Student: The target is a TrkA domain protein from Amycolatopsis, possibly just one domain of it. Its site consists of strands and adjoining loops.

Target: METESHRLPGHRRVHHVRTRSGEHLAVLHSGAGRSLLLYGTDDPDTPERSIALDGDEADRIAELLHAEPIRDRLDDLERRLDGLAC

Starting nanobody, numbered sequentially: EVQLVESGGGLVQPGGSLRLSCAASGRTSSVFEKGWYRQAPGKGRELVAGIELKSGSTGYADSVKGRFTISRDNAKNTLYLQMNSLRPEDTAVYYCAFGRVGGFGRDPSDLSYWGQGTLVTVSS

The two are predicted to dock like this:
């Protein structure tokens, strides 16, 4: 995964991300808000879509990307332990 | 390259209104956002209003919310700032700025373009 970051006017920052599969997206920081910038293949300098998120929405999406509920993690560990006992 | 020319500044009494215009020329196809900034004497340049072109989202400084409105005319490649209920503390040089978000390997110095500014003075 490659990342590249730039400062923008108005105390904002953009973080460009290229996944190992070659997909390009960016995250624009503006105060508490975030915008997800989705790039296509035709123009590497211009996002095709922008999805604006307020701070609460961004926090919720970050939770979805990072963590499983603790119950789900405990259930997964139990399944792994049961497999070892076999 | 983008060239920006502001107009519409001047002297106005408190409570009055002005409309600023920003005419753009050159390559604007990759511009992601447009905005108005201002700089009062002895102070730094601050964001007044901005618009993100893909989402249409607008943002305003708290000091101008409800009084200023940013808008655009894509056919004329022009950005506007309607300023109502003007106060003496709104006195500043107002700058139009166009910004890109760039991509991988882009020179950061190519991410913003600024006009020369237009003076707004609010005084009785």
């Amino acid at each position: 995964m490659e990342t590249e970051s730039h400062r923008l006017p108005g105390h904002r920052r953009v973080h460009h991300v290229r996944t190992r599969s070659g997909e390009h997206l960016a995250v624009l920081h503006s105060g508490a808000g975030r915008s997800l910038l989705l790039y296509g293949t035709d123009d590497p300098d211009t996002p095709e879509r922008s999805i604006a998120l307020d701070g609460d929405e961004a926090d919720r999406i970050a939770e979805l990307l990072h963590a499983e509920p603790i119950r789900d993690r405990l259930d997964d560990l139990e399944r792994r332990l049961d497999g070892l006992a076999c | 390259e983008v060239q920006l020319v502001e107009s519409g500044g001047g002297l106005v009494q408190p409570g009055g209104s002005l409309r600023l215009s920003c005419a753009a020329s050159g390559r604007t196809s990759s511009v992601f956002e447009k905005g108005w900034y201002r700089q009062a004497p002895g102070k730094g340049r601050e964001l007044v209003a901005g618009i993100e072109l893909k989402s249409g989202s607008t943002g305003y400084a708290d000091s101008v919310k409800g009084r200023f409105t940013i808008s655009r005319d894509n056919a004329k490649n022009t950005l506007y700032l309607q300023m109502n209920s003007l106060r003496p503390e709104d006195t500043a040089v107002y700058y139009c700025a166009f910004g890109r978000v760039g991509g991988f390997g882009r020179d950061p110095s190519d991410l913003s373009y600024w006009g020369q500014g237009t003076l707004v003075t609010v005084s009785s």

What should I know first?

Tutor: Every structure and binding outcome here comes from prediction, not measurement. Initially, the binder's CDR3 lies along the target's strands, CDR1 meets target Leu37 and Pro47, and the framework covers target Pro9.

Student: What does the first step, V101L with G105R, do?

Tutor: Predicted binding is improved, making this the incumbent, the design to beat. Binder Leu101 keeps valine's backbone hydrogen bond to target His16 and its packing against Leu37 and Pro47. Binder Arg105 loses glycine's bond to target Glu4, while binder Gly103 gains one to target His6. Neither replacement can be credited alone.

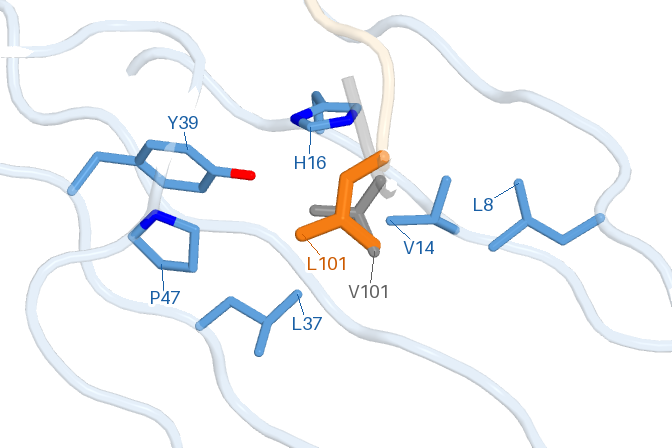
V101L near target His16, Leu37 and Pro47, with the old side chain gray, the new one orange and target residues blue. Each close-up shows one of several predicted models, with close polar atoms joined by dashes; the discussion ignores those that don't recur across predictions.

Student: Next, S55Q and G99L?

Tutor: The calculation favors them, and both carry forward. Neither position had a steady contact; now binder Gln55 rests against target Ser50, and binder Leu99 against target Leu8 and Pro9. Covering that nonpolar patch plausibly helps.

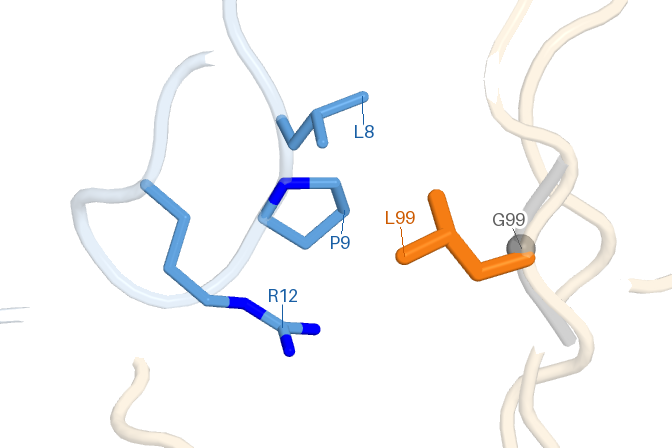
G99L beside target Leu8, Pro9 and Arg12.

Student: E52T with G103T?

Tutor: That pair underperforms the incumbent in silico. Binder Thr103 keeps the backbone bond to target His6, but the shorter Thr52 loses glutamate's hydrogen bond to target Ser50. Binder Arg106 also loses its salt bridge to target Asp45.

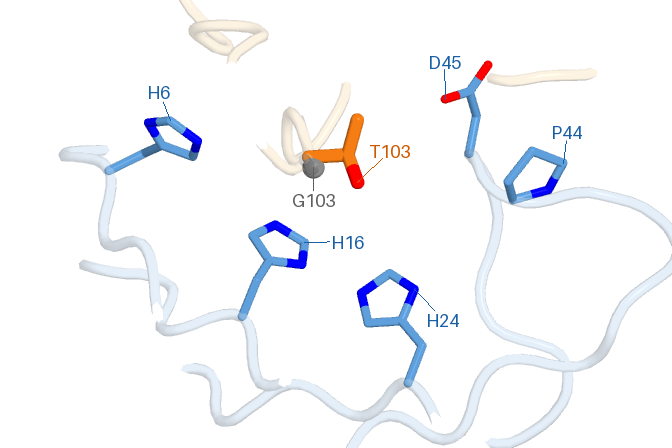
G103T near target His6, His16 and His24.

Student: What about F104D and P108L?

Tutor: They are strongly disfavored by the calculation, which finds no reliable pose. Binder Phe104 lay across target Glu2, Thr3, Glu4, His16, Val17, Arg18 and His24, whereas Pro108 only grazed target His6. Putting a small negative group beside those glutamates is the likelier problem.

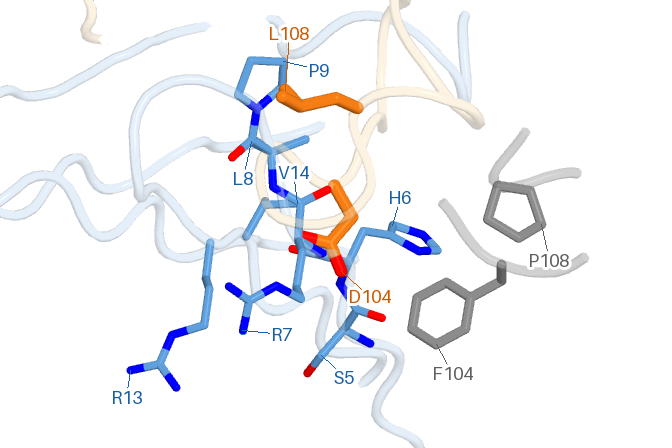
F104D and P108L laid onto the earlier pose, with target His6, Arg7 and Leu8.

Student: S30R, F32L and G103A?

Tutor: Predicted binding is greatly reduced, and the placement becomes uncertain. Binder Ser30 had touched target Asp45, Phe32 had covered target Leu37 and Pro47, and Gly103 had bonded to target His6. Any of these replacements could be responsible.

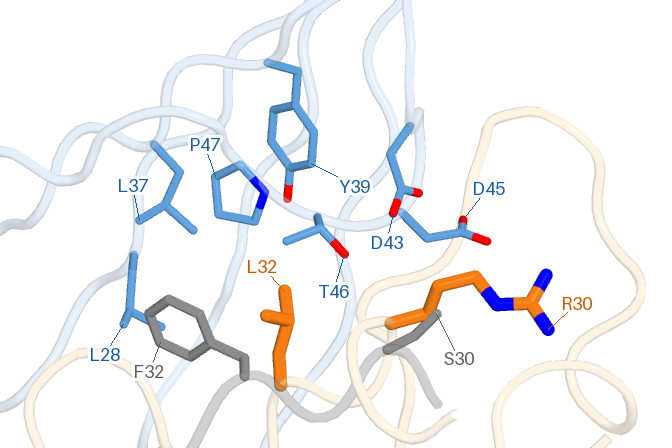
F32L and S30R near target Leu37, Asp45 and Pro47.

Student: P108K alone?

Tutor: Predicted binding is essentially unchanged, so the incumbent stays. Binder Pro108 only brushed target His6, and lysine finds no lasting partner, suggesting a tolerant position.

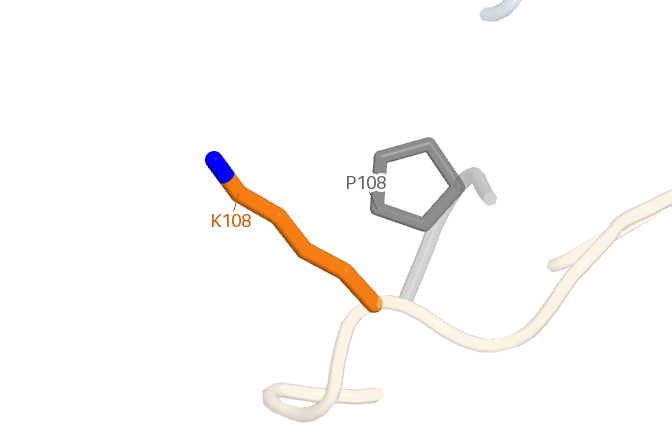
P108K, with the old binder laid onto the new pose and no target residue close enough to draw.

Student: And P108I with S112F?

Tutor: This is computed to be highly unfavorable, with no dependable pose. The original binder residues only skimmed target His6 and Pro9, respectively. Added bulk may disturb CDR3, but the contacts don't establish that.

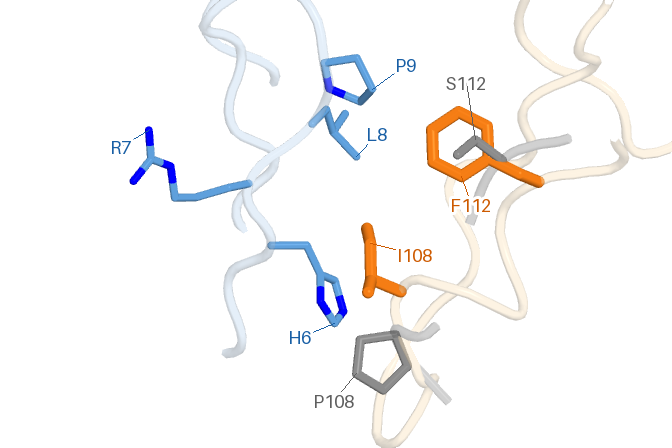
P108I and S112F beside target His6, Leu8 and Pro9.

Student: How do R105H and S112W fare?

Tutor: The calculation disfavors them. Binder His105 just reaches target Glu2, and Trp112 packs against target Pro9 more than serine did. However, binder Tyr37 loses a hydrogen bond to target Arg12, so extra contact in one place may cost another.

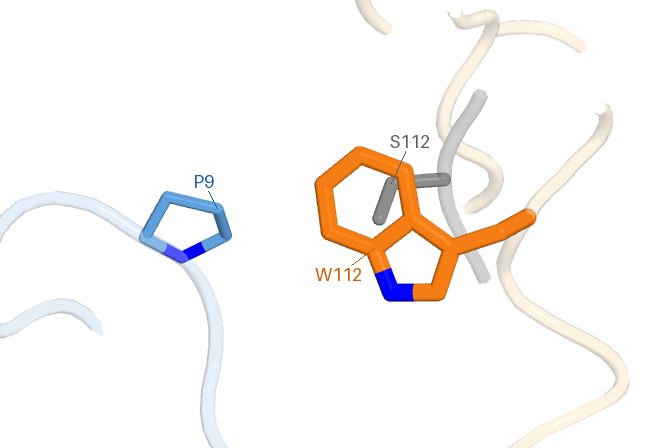
S112W beside target Pro9.

Student: K54R, G103S and R106K?

Tutor: Predicted binding is reduced. Binder Arg54 adds a hydrogen bond to the backbone of target Glu48, and Ser103 retains the bond to target His6. But Lys106 lacks arginine's salt bridge to target Asp45, and binder Leu101 slips off target Pro47. Preserving charge does not guarantee preserving contacts.

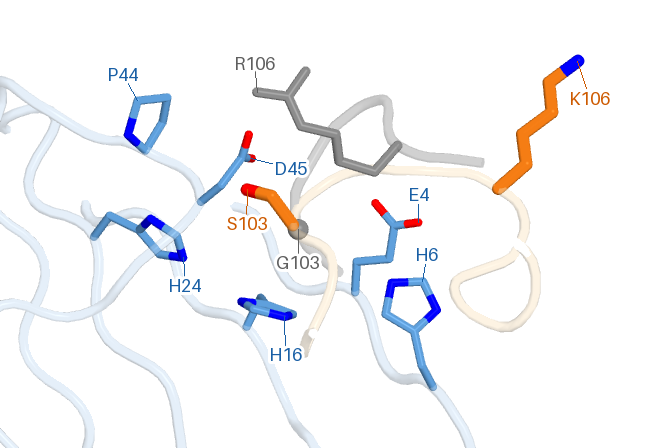
G103S and R106K near target Glu4, His6 and Asp45.

Student: What does S112A do?

Tutor: It outperforms the incumbent in silico and is kept. Like serine, binder Ala112 hardly touches target Pro9, so the benefit seems indirect. Binder Tyr37 gains contact with target Gly10, Leu47 with target Arg12, and Gly103 bonds to target His16, although binder Arg106 loses its salt bridge.

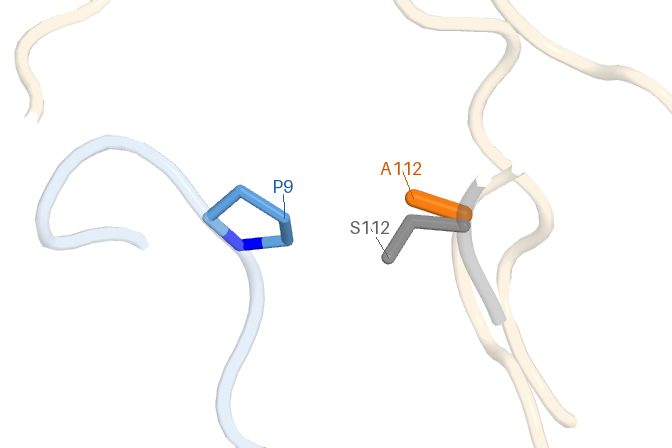
S112A beside target Pro9.

Student: L53T, P108R and S109D?

Tutor: These are computed to be favorable, giving a new incumbent. None of the new binder residues steadily touches the target, and Pro108's packing against target His6 disappears. The contacts don't explain this gain.

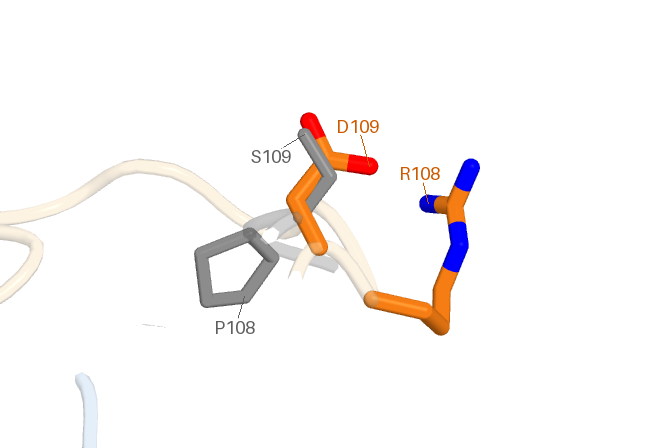
P108R and S109D, with the old binder laid onto the new pose and no target residue close enough to draw.

Student: Q55S with F104W?

Tutor: The variant underperforms in silico. Binder Gln55 had packed against target Arg49 and Ser50 and bonded to the Ser50 backbone; serine loses all that. Binder Trp104 covers most of phenylalanine's patch but misses target His24.

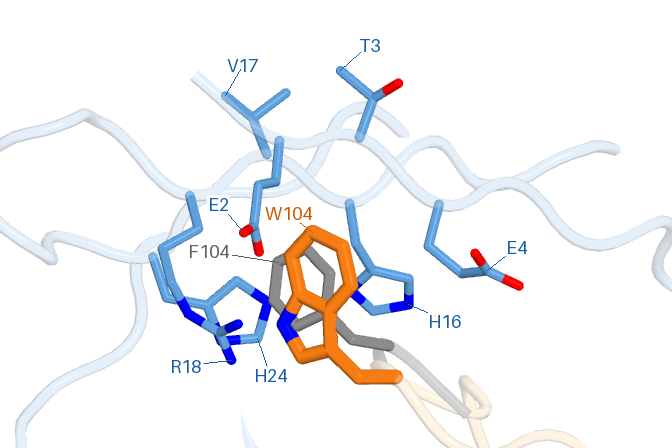
F104W among target Glu4, His16, Arg18 and His24.

Student: Suppose we take S30Y, F32Y and F104Y?

Tutor: Predicted binding is sharply reduced. Binder Tyr30 and Tyr32 extend their contacts to target Asp43 and Leu28, respectively, but Tyr104 retains only target Arg18. Its hydroxyl may fit poorly, or the larger CDR1 residues may shift the binder.

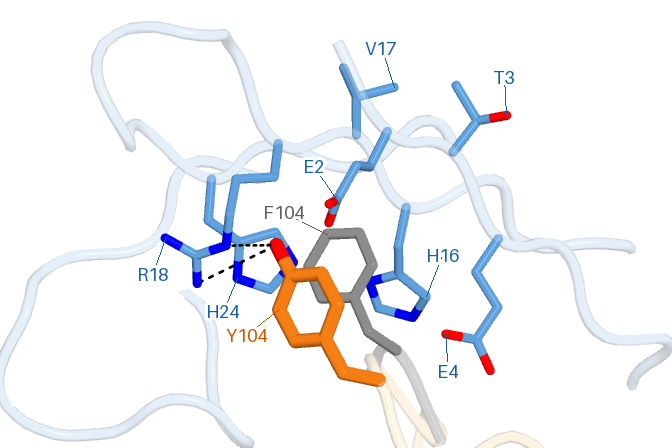
F104Y near target Glu4, His16 and Arg18.

Student: F104M and L111F?

Tutor: They are computed to be unfavorable. Binder Phe111 adds target Leu8 to leucine's contact with His6, while Met104 lets go of target Val17 and His24. A flexible chain may fill this patch less well than a flat ring.

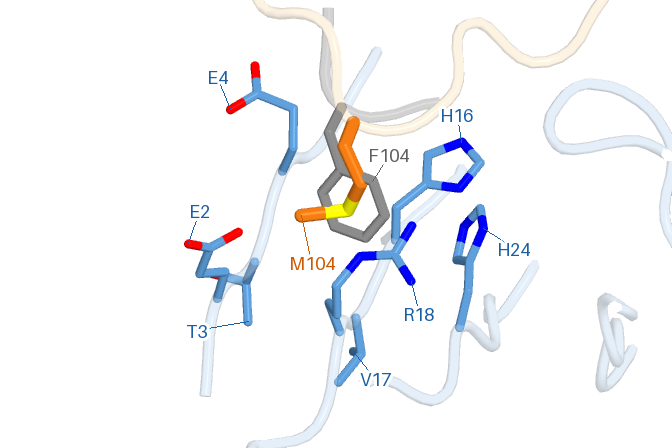
F104M near target His16, Val17 and His24.

Student: And F104Q by itself?

Tutor: The calculation strongly disfavors it. Binder Gln104 leaves the patch and merely grazes target Asp45, while binder Gly103 loses its bonds to target His6 and His16. This single replacement shows the phenylalanine's importance, probably as an anchor for the loop.

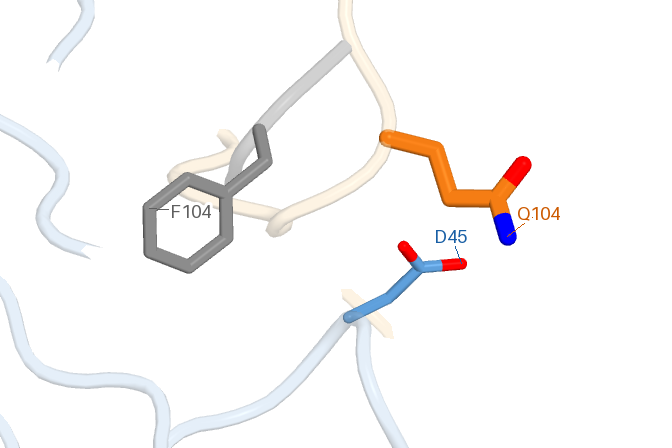
F104Q near target Asp45, with the old binder laid onto the new pose.

Student: S30N with Q55T?

Tutor: Predicted binding is reduced. Binder Asn30 touches target Asp45 as serine did, but Thr55 loses target Arg49 and Ser50, and binder Lys54 leaves target Glu48. Threonine, like serine, seems too short at position 55.

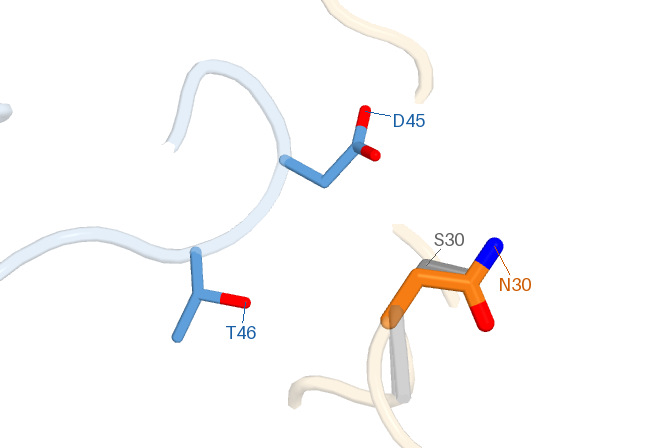
S30N beside target Asp45 and Thr46.

Student: L99M, G102Y and R106K?

Tutor: Together they underperform badly in silico. Binder Met99 trades target Pro9 for Arg12, Tyr102 meets target Asp45, and Lys106 loses a faint contact with target Glu4. Binder Leu101 switches its backbone bond from target His16 to Tyr39, suggesting a displaced loop.

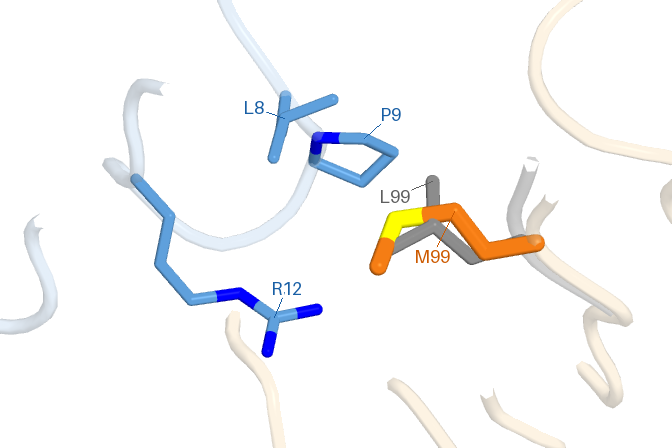
L99M beside target Leu8, Pro9 and Arg12.

Student: Q55S with L101I?

Tutor: This is disfavored by the calculation. Binder Ser55 again loses glutamine's contacts. Binder Ile101 still touches target Pro47 and adds Leu37, but its backbone bond moves from His16 to His6. Branching near the backbone is a doubtful explanation, since valine here bonded to His16.

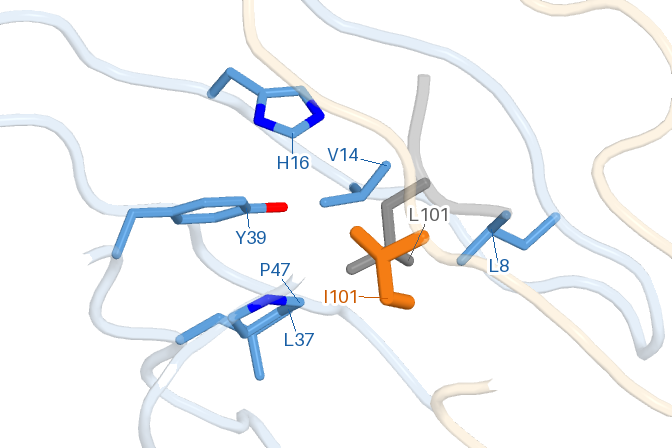
L101I near target His16, Leu37 and Pro47.

Student: What about G103F?

Tutor: It is computed to be very unfavorable. Binder Phe103 gives up glycine's bonds to target His6 and His16 and occupies much of the patch used by binder Phe104. The rings may compete for space, and binder Leu99 and Leu101 lose contacts too.

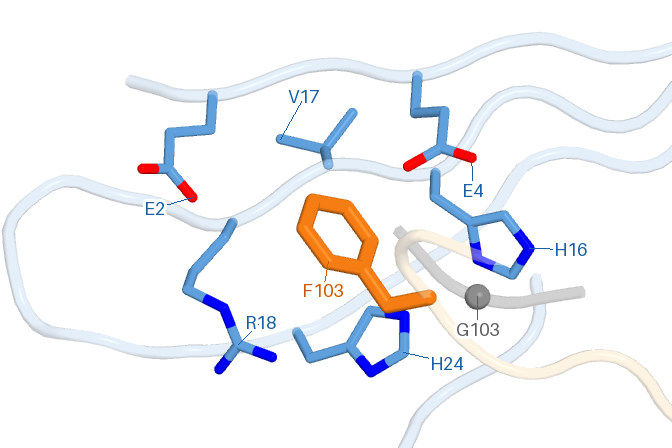
G103F among target His16, Val17, Arg18 and His24.

Student: Which design comes out best overall?

Tutor: The one carrying L53T, S55Q, G99L, V101L, G105R, P108R, S109D and S112A. Its predicted binding is greatly improved over the start, with a confidently modelled interface.

Its sequence: EVQLVESGGGLVQPGGSLRLSCAASGRTSSVFEKGWYRQAPGKGRELVAGIETKQGSTGYADSVKGRFTISRDNAKNTLYLQMNSLRPEDTAVYYCAFLRLGGFRRDRDDLAYWGQGTLVTVSS

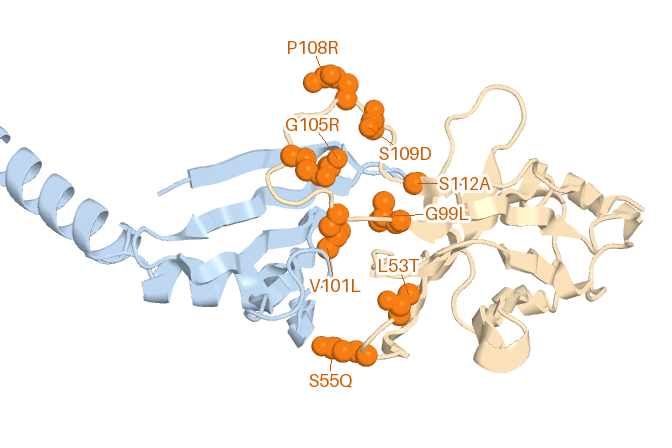
The final complex, with the target pale blue, the binder pale orange and changed side chains as orange spheres.

Student: So what does this target want?

Tutor: The predictions favor phenylalanine at binder position 104, spanning the target's strands around Glu4, His16 and His24. Beside it they favor Gly103, whose backbone bonds to target His6 and His16, and Leu101, bonded to His16.

Nonpolar binder residues supply further packing: Leu99 on target Leu8 and Pro9, Phe32 on target Leu37 and Pro47, and Tyr37 and Trp114 on target Pro9. Long polar binder side chains complete the interface, Glu52 and Gln55 reaching target Ser50 and Glu33 pairing with target Arg12. Binder position 112 does best with a small alanine.

The calculations argue against polar residues at binder 104, bulk at 103 or 112, and shortening 52 or 55. The clearest evidence is at 103 and 104, where single replacements isolate the effect.